The target is the cAMP-binding domain protein (catabolite gene activator and regulatory subunit of cAMP-dependent protein kinase) from Dehalobacter.

Target sequence: MQKFNQRITIKKGELFIKYGQELTAVYGVEEGLLGIRFLTLNGKQRTQVIIGPGGATSVIDVIMRITSSPYEAYAYEDTTIIYITKEQALEGIIGDPTLSLAFMESLGDIVFTLLERLESSSSYCPKQRLILFLRNLNDPFQVEENGWYRAKYKFTHQDIADIIGTTREYVTLHLTDLKKKGLIKVMEHYIYFCKDFKTIIRPELYSE

Starting nanobody, numbered sequentially along the chain: EVQLVESGGGLVQAGGSLRLSCVASGIIIGGRYMAWYRQPPGNERDWVATIWFFATSYADSVKGRFTVSRDNAKNTLYLQMNSLEPEDTATYYCWDAKRDIWGQGTLVTVSS

Backbone model:
């Protein structure tokens, strides 16, 4: 029986998984970024988990046998994925120790991400969380242009606010301050960092 | 340190077969999201095949002719290439999505 393992692209801005949607598959991410978002009673959204290259989404749904999604999956970038059905995933987990270990590692990645976010939310103010976000964008996949290092992915101020748990206005205010100080540039939603950004900007310097 | 090392490339006549290997060190390939890409002479790198868990996917140009697989005991990713055509001539790279690590490539030349 031929398996249906198509490599597909989710467009930036698309809700790939909608609240209440039937959950039928597990997805592996090749490129791009998915945010797992919960709709709170007050109507605010908060991205709880970000799934990037090599990560997987809906893994816990298979194990917990969740059939109706309690969250949304939002594409922050064009995101390329491959998938397997929940039935195929369960068969693999039960029948093959190597695949079982791989699923456990995917769960471990999610757990570690949630622990970091819990620590961040309990230990850092919104400004510190913004600084940590910006420092994480200053990673080895940056493209250097005329002495400036460009972040790999585009983010709107609203995207950043959703990720770090603050308002778009707060993000705009503090990014404008960093621009005035010559530490970043923003062009076409790409953030560019000065050469010494990580040396100059550390979260402990911005306690409120 | 994480390394991916491809081998198995060479010169082959059209209609022939080759099996490429990608030996990983510093990571366990297990069920990781990995792929084969190729770069034809003078062209951009093109996606060829993907494996994640036991899911596989192939570019239209290679479906039915190429098979991606892995041997976890040898920590090795394979690309079995059958019914080779001159258009398959390229440097073939393996890639690990999570670390964004590429091998150095292995050259495949398919002659008429």
């Amino acid at each position: 029986m031929q398996k249906f393992n198509q490599r597909i692209t989710i467009k930036k801005g698309e809700l790939f998984i909608k609240y209440g949607q039937e959950l039928t598959a597990v997805y592996g991410v090749e490129e791009g970024l998915l945010g797992i978002r919960f709709l709170t009673l007050n109507g605010k959204q908060r991205t709880q988990v970000i799934i990037g290259p090599g990560g997987a989404t809906s893994v816990i749904d298979v194990i917990m046998r969740i059939t109706s999604s309690p969250y949304e999956a939002y594409a922050y970038e064009d995101t390329t994925i491959i998938y397997i059905t929940k039935e195929q995933a369960l068969e693999g987990i039960i029948g093959d120790p190597t695949l079982s270990l791989a699923f456990m590692e995917s769960l471990g990645d999610i757990v570690f991400t949630l622990l970091e976010r819990l620590e961040s939310s309990s230990s850092y103010c919104p400004k510190q969380r913004l600084i940590l976000f910006l420092r994480n964008l200053n990673d080895p996949f940056q493209v250097e242009e005329n002495g400036w290092y460009r972040a790999k992915y585009k983010f709107t101020h609203q995207d950043i606010a959703d990720i770090i748990g603050t308002t778009r206005e707060y993000v705009t205010l503090h990014l404008t301050d960093l621009k005035k100080k010559g530490l970043i540039k923003v062009m076409e939603h790409y953030i560019y960092f000065c050469k010494d950004f990580k040396t100059i900007i550390r979260p402990e310097l911005y306690s409120e | 340190e994480v390394q991916l090392v491809e081998s198995g490339g060479g010169l082959v006549q059209a209609g022939g077969s080759l099996r490429l290997s990608c030996v990983a060190s510093g990571i366990i390939i297990g069920g990781r999201y990995m792929a084969w890409y190729r770069q034809p002479p003078g062209n951009e790198r093109d996606w060829v095949a993907t494996i994640w868990f036991f899911a596989t996917s192939y570019a239209d140009s290679v479906k039915g002719r190429f098979t991606v697989s892995r041997d976890n005991a040898k920590n090795t990713l394979y690309l079995q290439m059958n019914s080779l055509e001159p258009e398959d001539t390229a440097t073939y790279y393996c890639w690990d999505a999570k670390r964004d690590i590429w091998g150095q490539g292995t050259l495949v030349t398919v002659s008429s």

Nothing here comes from measurement: every structure and outcome is a computed prediction.

## Mutant 1

Problem: Binder Phe54, in CDR2, rests against target Lys3, Ile84, Gln88 and Leu99. In CDR3, Lys98 meets target Gly54 and forms a salt bridge with Asp109, while binder Asp100 grazes target Lys152. What does F54G+K98G+D100T do?

Solution: It scores far below the starting design, which remains the running best. No reliable binding mode emerges. Removing both an aromatic ring and a charge pair probably costs too much.

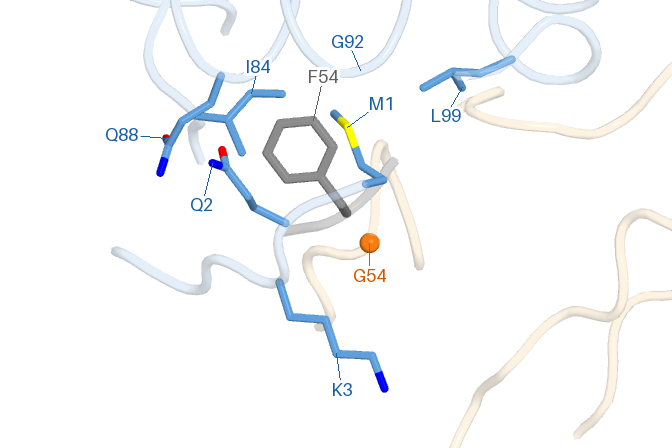
F54G near target Lys3, Ile84, Gln88 and Leu99, with the old side chain gray, the new orange and target residues blue. In every panel, a dashed line is a polar contact in that particular model; a bond that most other predictions lack is treated as absent in the text.

## Mutant 2

Problem: Binder Tyr33, in CDR1, covers target Gly28, Val29, Glu30 and Ile82 and hydrogen-bonds to Glu30. Binder Ala55, next to Phe54, touches target Asn5 and Ile82. How does Y33F+F54R+A55L fare?

Solution: It ranks far lower, and its placement is uncertain. A charged arginine may suit target Ile84 and Leu99 poorly, though the substitutions cannot be judged separately.

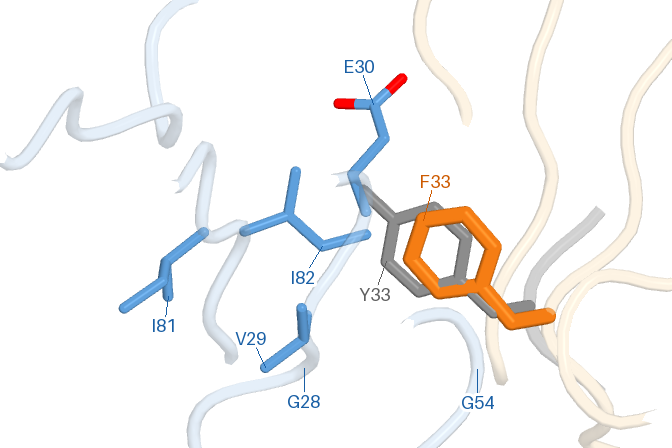
Y33F beside target Gly28, Val29, Glu30 and Ile82.

## Mutant 3

Problem: Binder Thr50 hydrogen-bonds to target Glu30. What happens when it changes with two other CDR2 residues in T50S+F54M+A55P?

Solution: Predicted affinity is much lower, with no dependable complex to inspect. Serine keeps a hydroxyl, but proline could distort the loop, and methionine lacks phenylalanine's flat face.

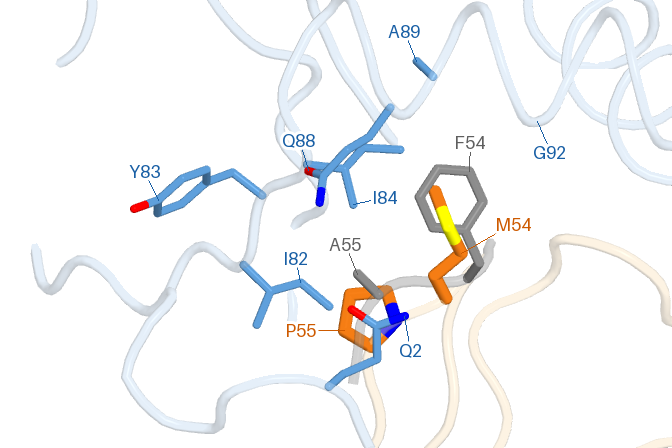
F54M+A55P near target Ile82, Ile84 and Gln88.

## Mutant 4

Problem: Binder Gly31, in CDR1, brushes target Ala102. Ser57, in CDR2, hydrogen-bonds to the target backbone at Asn5 and Arg7. Where does G31N+F54L+S57Y rank?

Solution: It comes out far behind in the prediction and finds no settled position. Every mutant so far has lost binder Phe54, which suggests, without proving, that its ring matters.

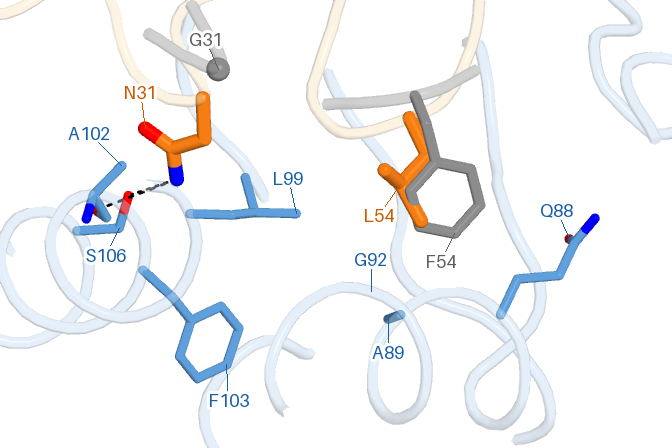
G31N+F54L with target Gln88, Leu99, Ala102 and Phe103.

## Mutant 5

Problem: Binder Trp95 leans on target Glu30, while its CDR3 neighbors Lys98 and Asp100 face target Asp109 and Lys152. What follows from W95L+K98F+D100L?

Solution: The mutant is predicted to diminish binding sharply, and its contacts are unresolved. Hydrophobic side chains plausibly fit this charged patch badly, and phenylalanine cannot keep the salt bridge to target Asp109.

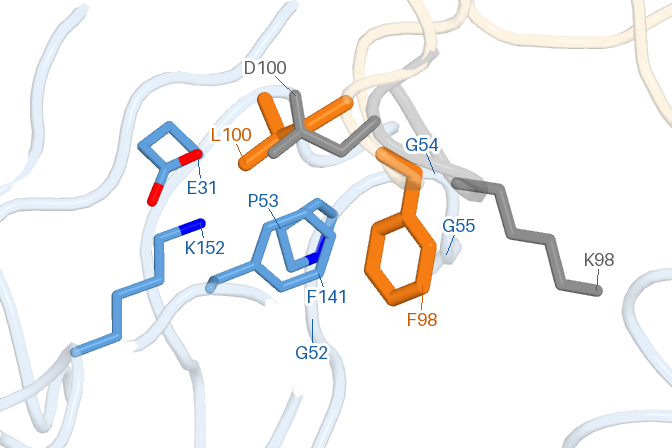
K98F+D100L laid onto the earlier design's pose, near target Glu31, Gly54 and Lys152.

## Mutant 6

Problem: Binder Tyr33 and Thr50 both hydrogen-bond to target Glu30, and binder Gly31 lies at the edge of the interface. How does G31L+Y33V+T50E compare?

Solution: It scores far below the running best, still the starting design, and cannot be placed reliably. Repulsion between the new Glu50 and target Glu30 is one possible cause.

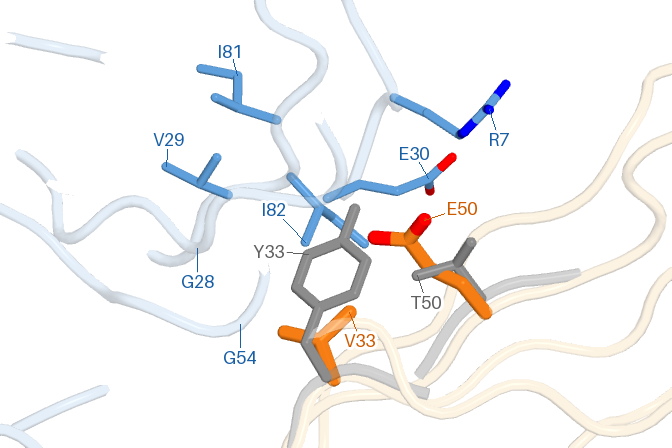
Y33V+T50E overlaid on the earlier design's pose, near target Arg7, Glu30 and Ile82.

## Mutant 7

Problem: Binder Tyr33 and Trp95 both contact target Glu30, and binder Ser57 bonds to the backbone of target Asn5 and Arg7. What does Y33V+S57Y+W95R do?

Solution: It ranks higher and becomes the running best, so all three substitutions carry forward. Binder Val33 touches target Glu30, Gly54 and Ile82. Tyr57 lies along target Asn5, Gln6, Arg7 and Ile82 and hydrogen-bonds to the backbone of Tyr83, while binder Arg95 forms a salt bridge with target Glu31. Elsewhere in the binder, Thr50 now presses against target Glu30, framework Tyr37 loses its bond to that glutamate, and Ala55 loses its contacts.

The broad tyrosine contact and new charge pair may outweigh those losses, though no substitution is isolated. Y33V and S57Y each appeared in a much lower-ranking mutant, so a poor combination does not rule out its members.

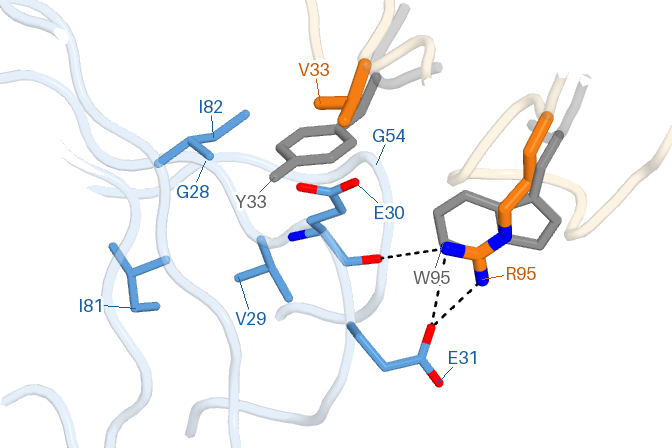
Y33V+W95R with target Glu30, Glu31, Gly54 and Ile82.

## Mutant 8

Problem: Binder Gly30, in CDR1, skims target Thr98 and Ala102. Binder Val33 and Arg95 meet target Glu30 and Glu31, respectively. How does G30L+V33H+R95Y fare?

Solution: Predicted affinity is far lower, and no clear arrangement appears. Tyrosine gives up the salt bridge, and histidine may fit poorly in valine's place.

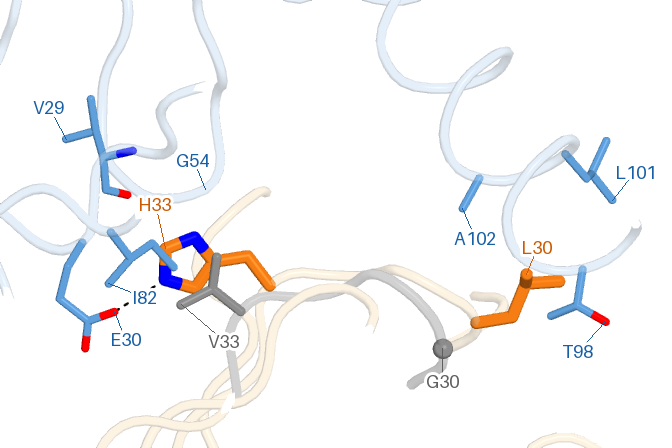
G30L+V33H near target Glu30, Ile82, Thr98 and Ala102.

## Mutant 9

Problem: Binder Ala97, in CDR3, makes only glancing contact with target Glu30, Pro53 and Gly54. What is the effect of A97P?

Solution: It ranks about level with the running best and is not kept. Binder Pro97 reaches target Glu30 and binder Lys98 gains target Pro53, but binder Val33 loses target Gly54. These small shifts may cancel.

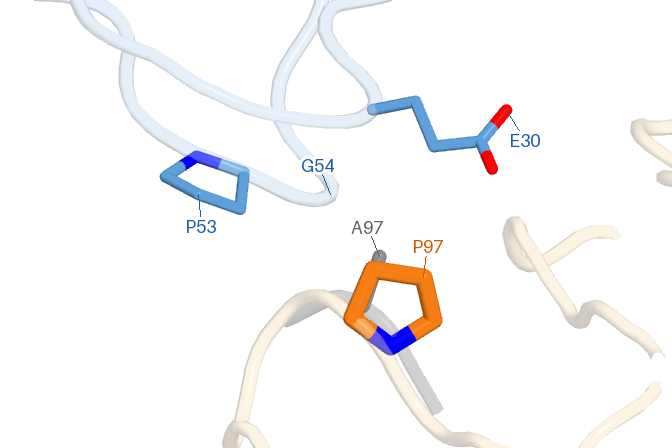
A97P beside target Glu30, Pro53 and Gly54.

## Mutant 10

Problem: Binder Trp52, in CDR2, spans target strand residues Val26, Tyr27, Gly28, Ala56, Ile82, Tyr83 and Ile84. Binder Tyr57 bonds to target Tyr83, and binder Gly31 grazes target Leu99 and Ala102. What does G31L+W52Q+Y57N do?

Solution: It falls far behind in the prediction, without a trustworthy complex. Trading two large rings for small amides probably removes much of the buried surface.

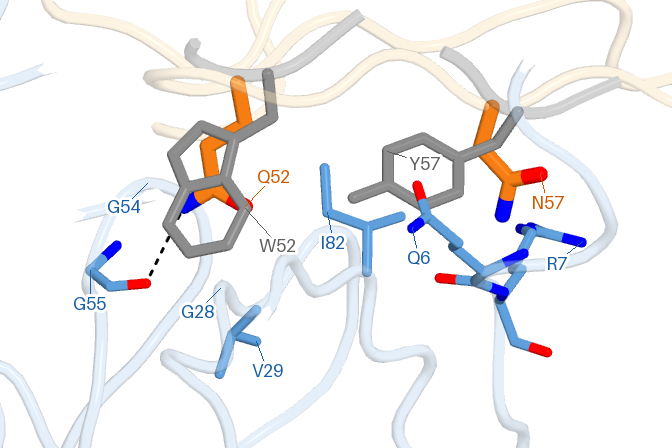
W52Q+Y57N near target Gln6, Arg7, Gly28 and Ile82.

## Mutant 11

Problem: Binder Gly30 has no side chain and only just reaches target Thr98 and Ala102. What does G30N do?

Solution: This substitution is predicted to boost binding and joins the running best. Asn30 hydrogen-bonds to target Asp96 and settles against Thr98 and Leu99 on the adjoining helix. Its short amide can donate a hydrogen bond to a carboxylate, which likely explains the gain.

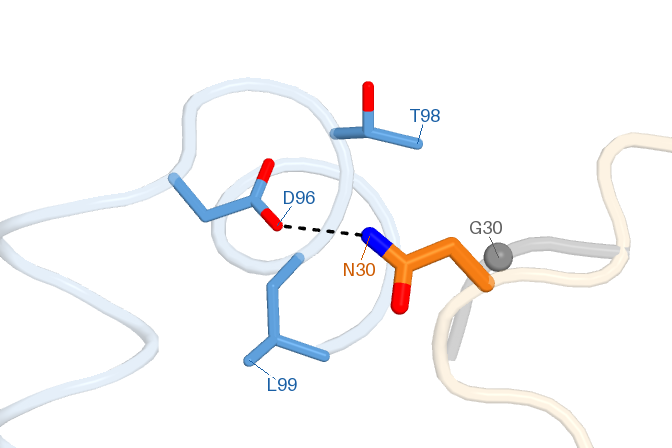
G30N with target Asp96, Thr98 and Leu99.

## Mutant 12

Problem: Binder Gly31 borders target Leu99 and Ala102, binder Thr50 bonds to target Glu30, and binder Trp52 covers the target's strands. Where does G31N+T50Q+W52M rank?

Solution: It ranks far lower, with its position on the target undetermined. Flexible methionine probably cannot replace tryptophan's wide ring, and glutamine may be too long for threonine's site.

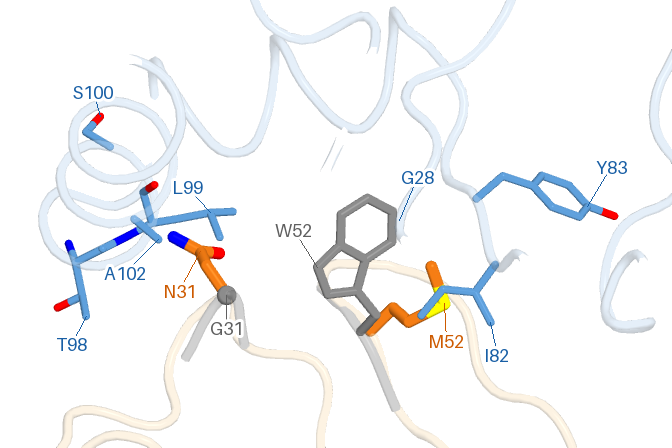
G31N+W52M laid onto the earlier design's pose, near target Gly28, Ile82, Leu99 and Ala102.

## Mutant 13

Problem: Binder Phe53, in CDR2, nestles among target Ile84, Leu99 and Phe103. How does F53I compare?

Solution: Predicted affinity is essentially unchanged, and Phe53 stays. Isoleucine keeps the same partners, and binder Lys63 gains contact with target Phe4. This patch seems to accept a hydrophobic side chain with or without a ring.

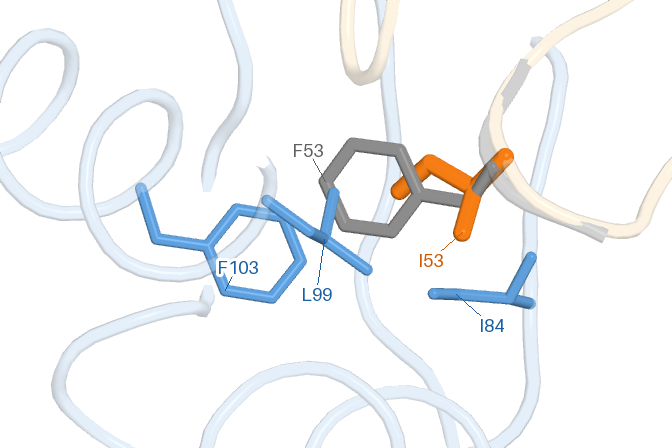
F53I among target Ile84, Leu99 and Phe103.

## Mutant 14

Problem: Binder Ile28, in CDR1, touches target Thr98, and binder Ala97 now meets target Pro53. Binder Val33 sits against target Glu30, Gly54 and Ile82. What follows from I28L+V33W+A97N?

Solution: It scores far below the running best and yields no credible complex. Tryptophan may overfill valine's space, but there are no contacts to confirm this.

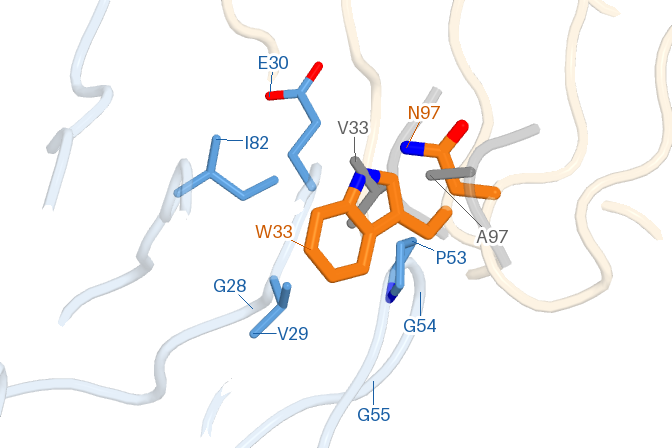
V33W+A97N near target Glu30, Pro53, Gly54 and Ile82.

## Mutant 15

Problem: Binder Thr50 bonds to target Glu30, and binder Phe54 now rests on target Gln88, Gly92 and Leu99. Binder Lys98 pairs with target Glu105 and Asp109. What does T50D+F54D+K98R do?

Solution: It is predicted to diminish binding and is dropped. Asp50 gains a salt bridge with target Arg7 but puts negative charge beside Glu30. Binder Asp54 holds no lasting contact, and Arg98 keeps target Asp109 while losing Glu105. Repulsion and lost contacts probably outweigh the gains, which include a salt bridge from binder Arg95 to target Glu30.

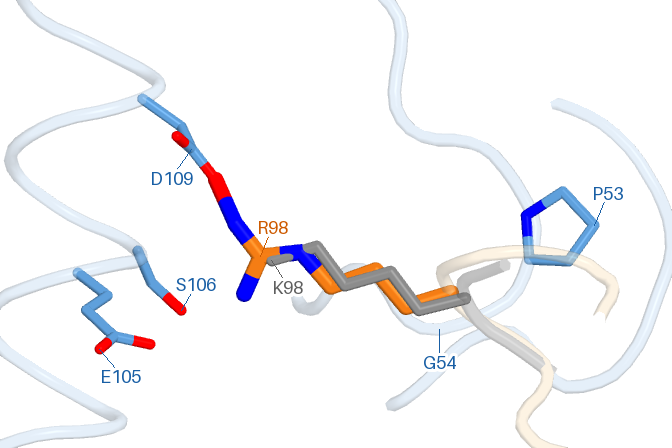
K98R with target Gly54, Glu105 and Asp109.

## Mutant 16

Problem: Binder Tyr57 lines target Asn5, Gln6, Arg7 and Ile82 and bonds to the backbone of Tyr83. How does Y57M fare?

Solution: It comes out behind in the prediction, so Tyr57 stays. Methionine touches target Arg7, Ile81 and Ile82 but loses Asn5, Gln6 and the backbone bond. Among other shifts, binder Thr50 loses its hydrogen bond to target Glu30, and binder Arg95 pairs with that glutamate while nearing the target's like-charged Lys152. Tyrosine's ring and hydroxyl appear to offer more than hydrophobic bulk alone.

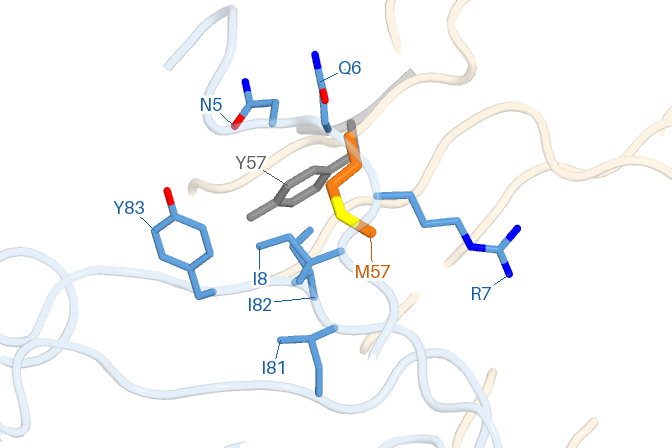
Y57M beside target Asn5, Gln6, Arg7, Ile82 and Tyr83.

## Mutant 17

Problem: Binder Val33 contacts target Glu30, Gly54 and Ile82. What does the extra carbon of V33I do?

Solution: The mutant roughly ties with the running best, which keeps Val33. Isoleucine retains those contacts and adds target Gly28, so there seems to be a little spare room, with no clear reward for filling it.

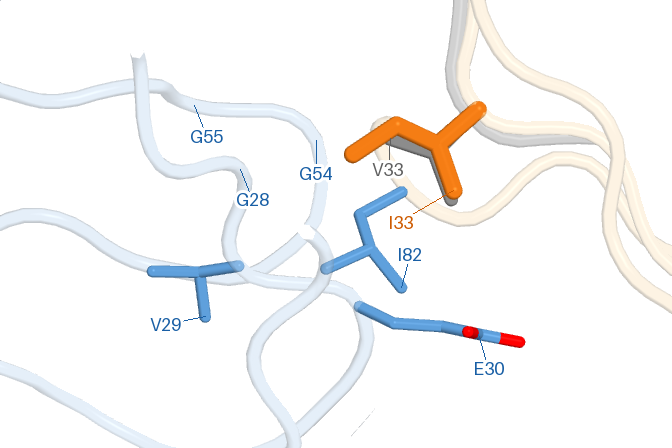
V33I with target Gly28, Glu30, Gly54 and Ile82.

## Mutant 18

Problem: Binder Trp52 lies across target Val26 to Gly28, Ala56 and Ile82 to Ile84. What happens with W52Y?

Solution: Predicted affinity is far lower, and the binder has no well-defined position. Since this is the only substitution, the size and shape of tryptophan's double ring probably matter beyond its being aromatic.

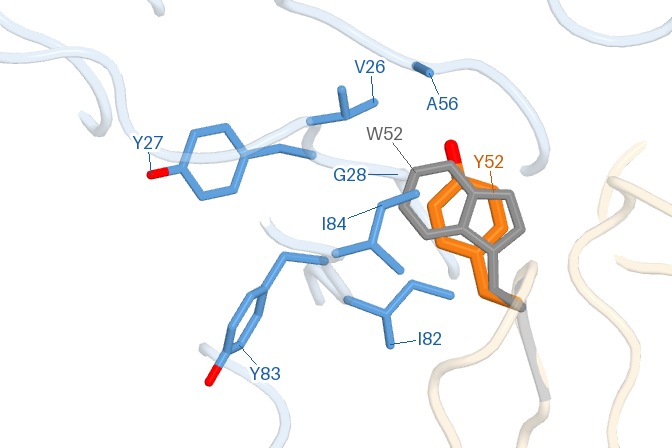
W52Y among target Val26, Tyr27, Gly28, Ile82 and Ile84.

## What the predictions favor

The overall best is mutant 11, carrying G30N+Y33V+S57Y+W95R. It ranks far higher than the starting design, and its interface is predicted with moderate confidence.

Final sequence: EVQLVESGGGLVQAGGSLRLSCVASGIIINGRVMAWYRQPPGNERDWVATIWFFATYYADSVKGRFTVSRDNAKNTLYLQMNSLEPEDTATYYCRDAKRDIWGQGTLVTVSS

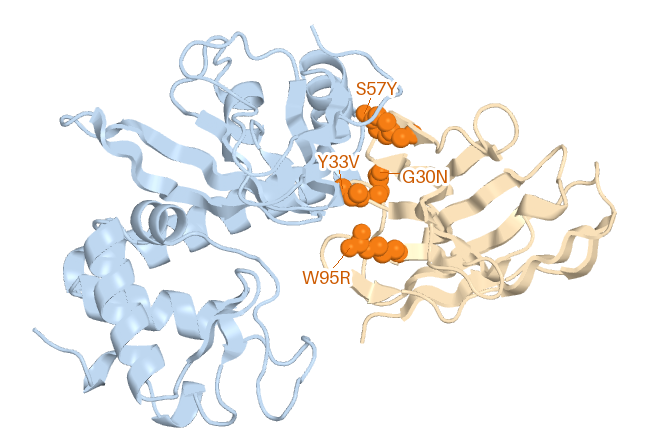
The final complex, with the target pale blue, the binder pale orange and side chains that differ from the start as orange spheres.

The predictions favor a hydrophobic CDR2. The clearest preferences are for binder Trp52 across the target's strands and Tyr57 between the target's Asn5 to Arg7 loop and Tyr83 backbone. Binder position 53 accepts phenylalanine or isoleucine. Phe54 looks worth keeping, although it was only replaced in combinations.

Around this core, the predictions favor asparagine at binder position 30, facing target Asp96, and valine or isoleucine at 33. Evidence from combinations also supports a neutral Thr50 beside target Glu30, and positive charges in CDR3: Arg95 for target Glu31, and Lys98 for target Glu105 and Asp109.

Avoid shrinking binder Trp52 or removing the Tyr57 ring. With less certainty, avoid acidic residues at binder position 50, charged residues at 54, and uncharged replacements at 95 and 98.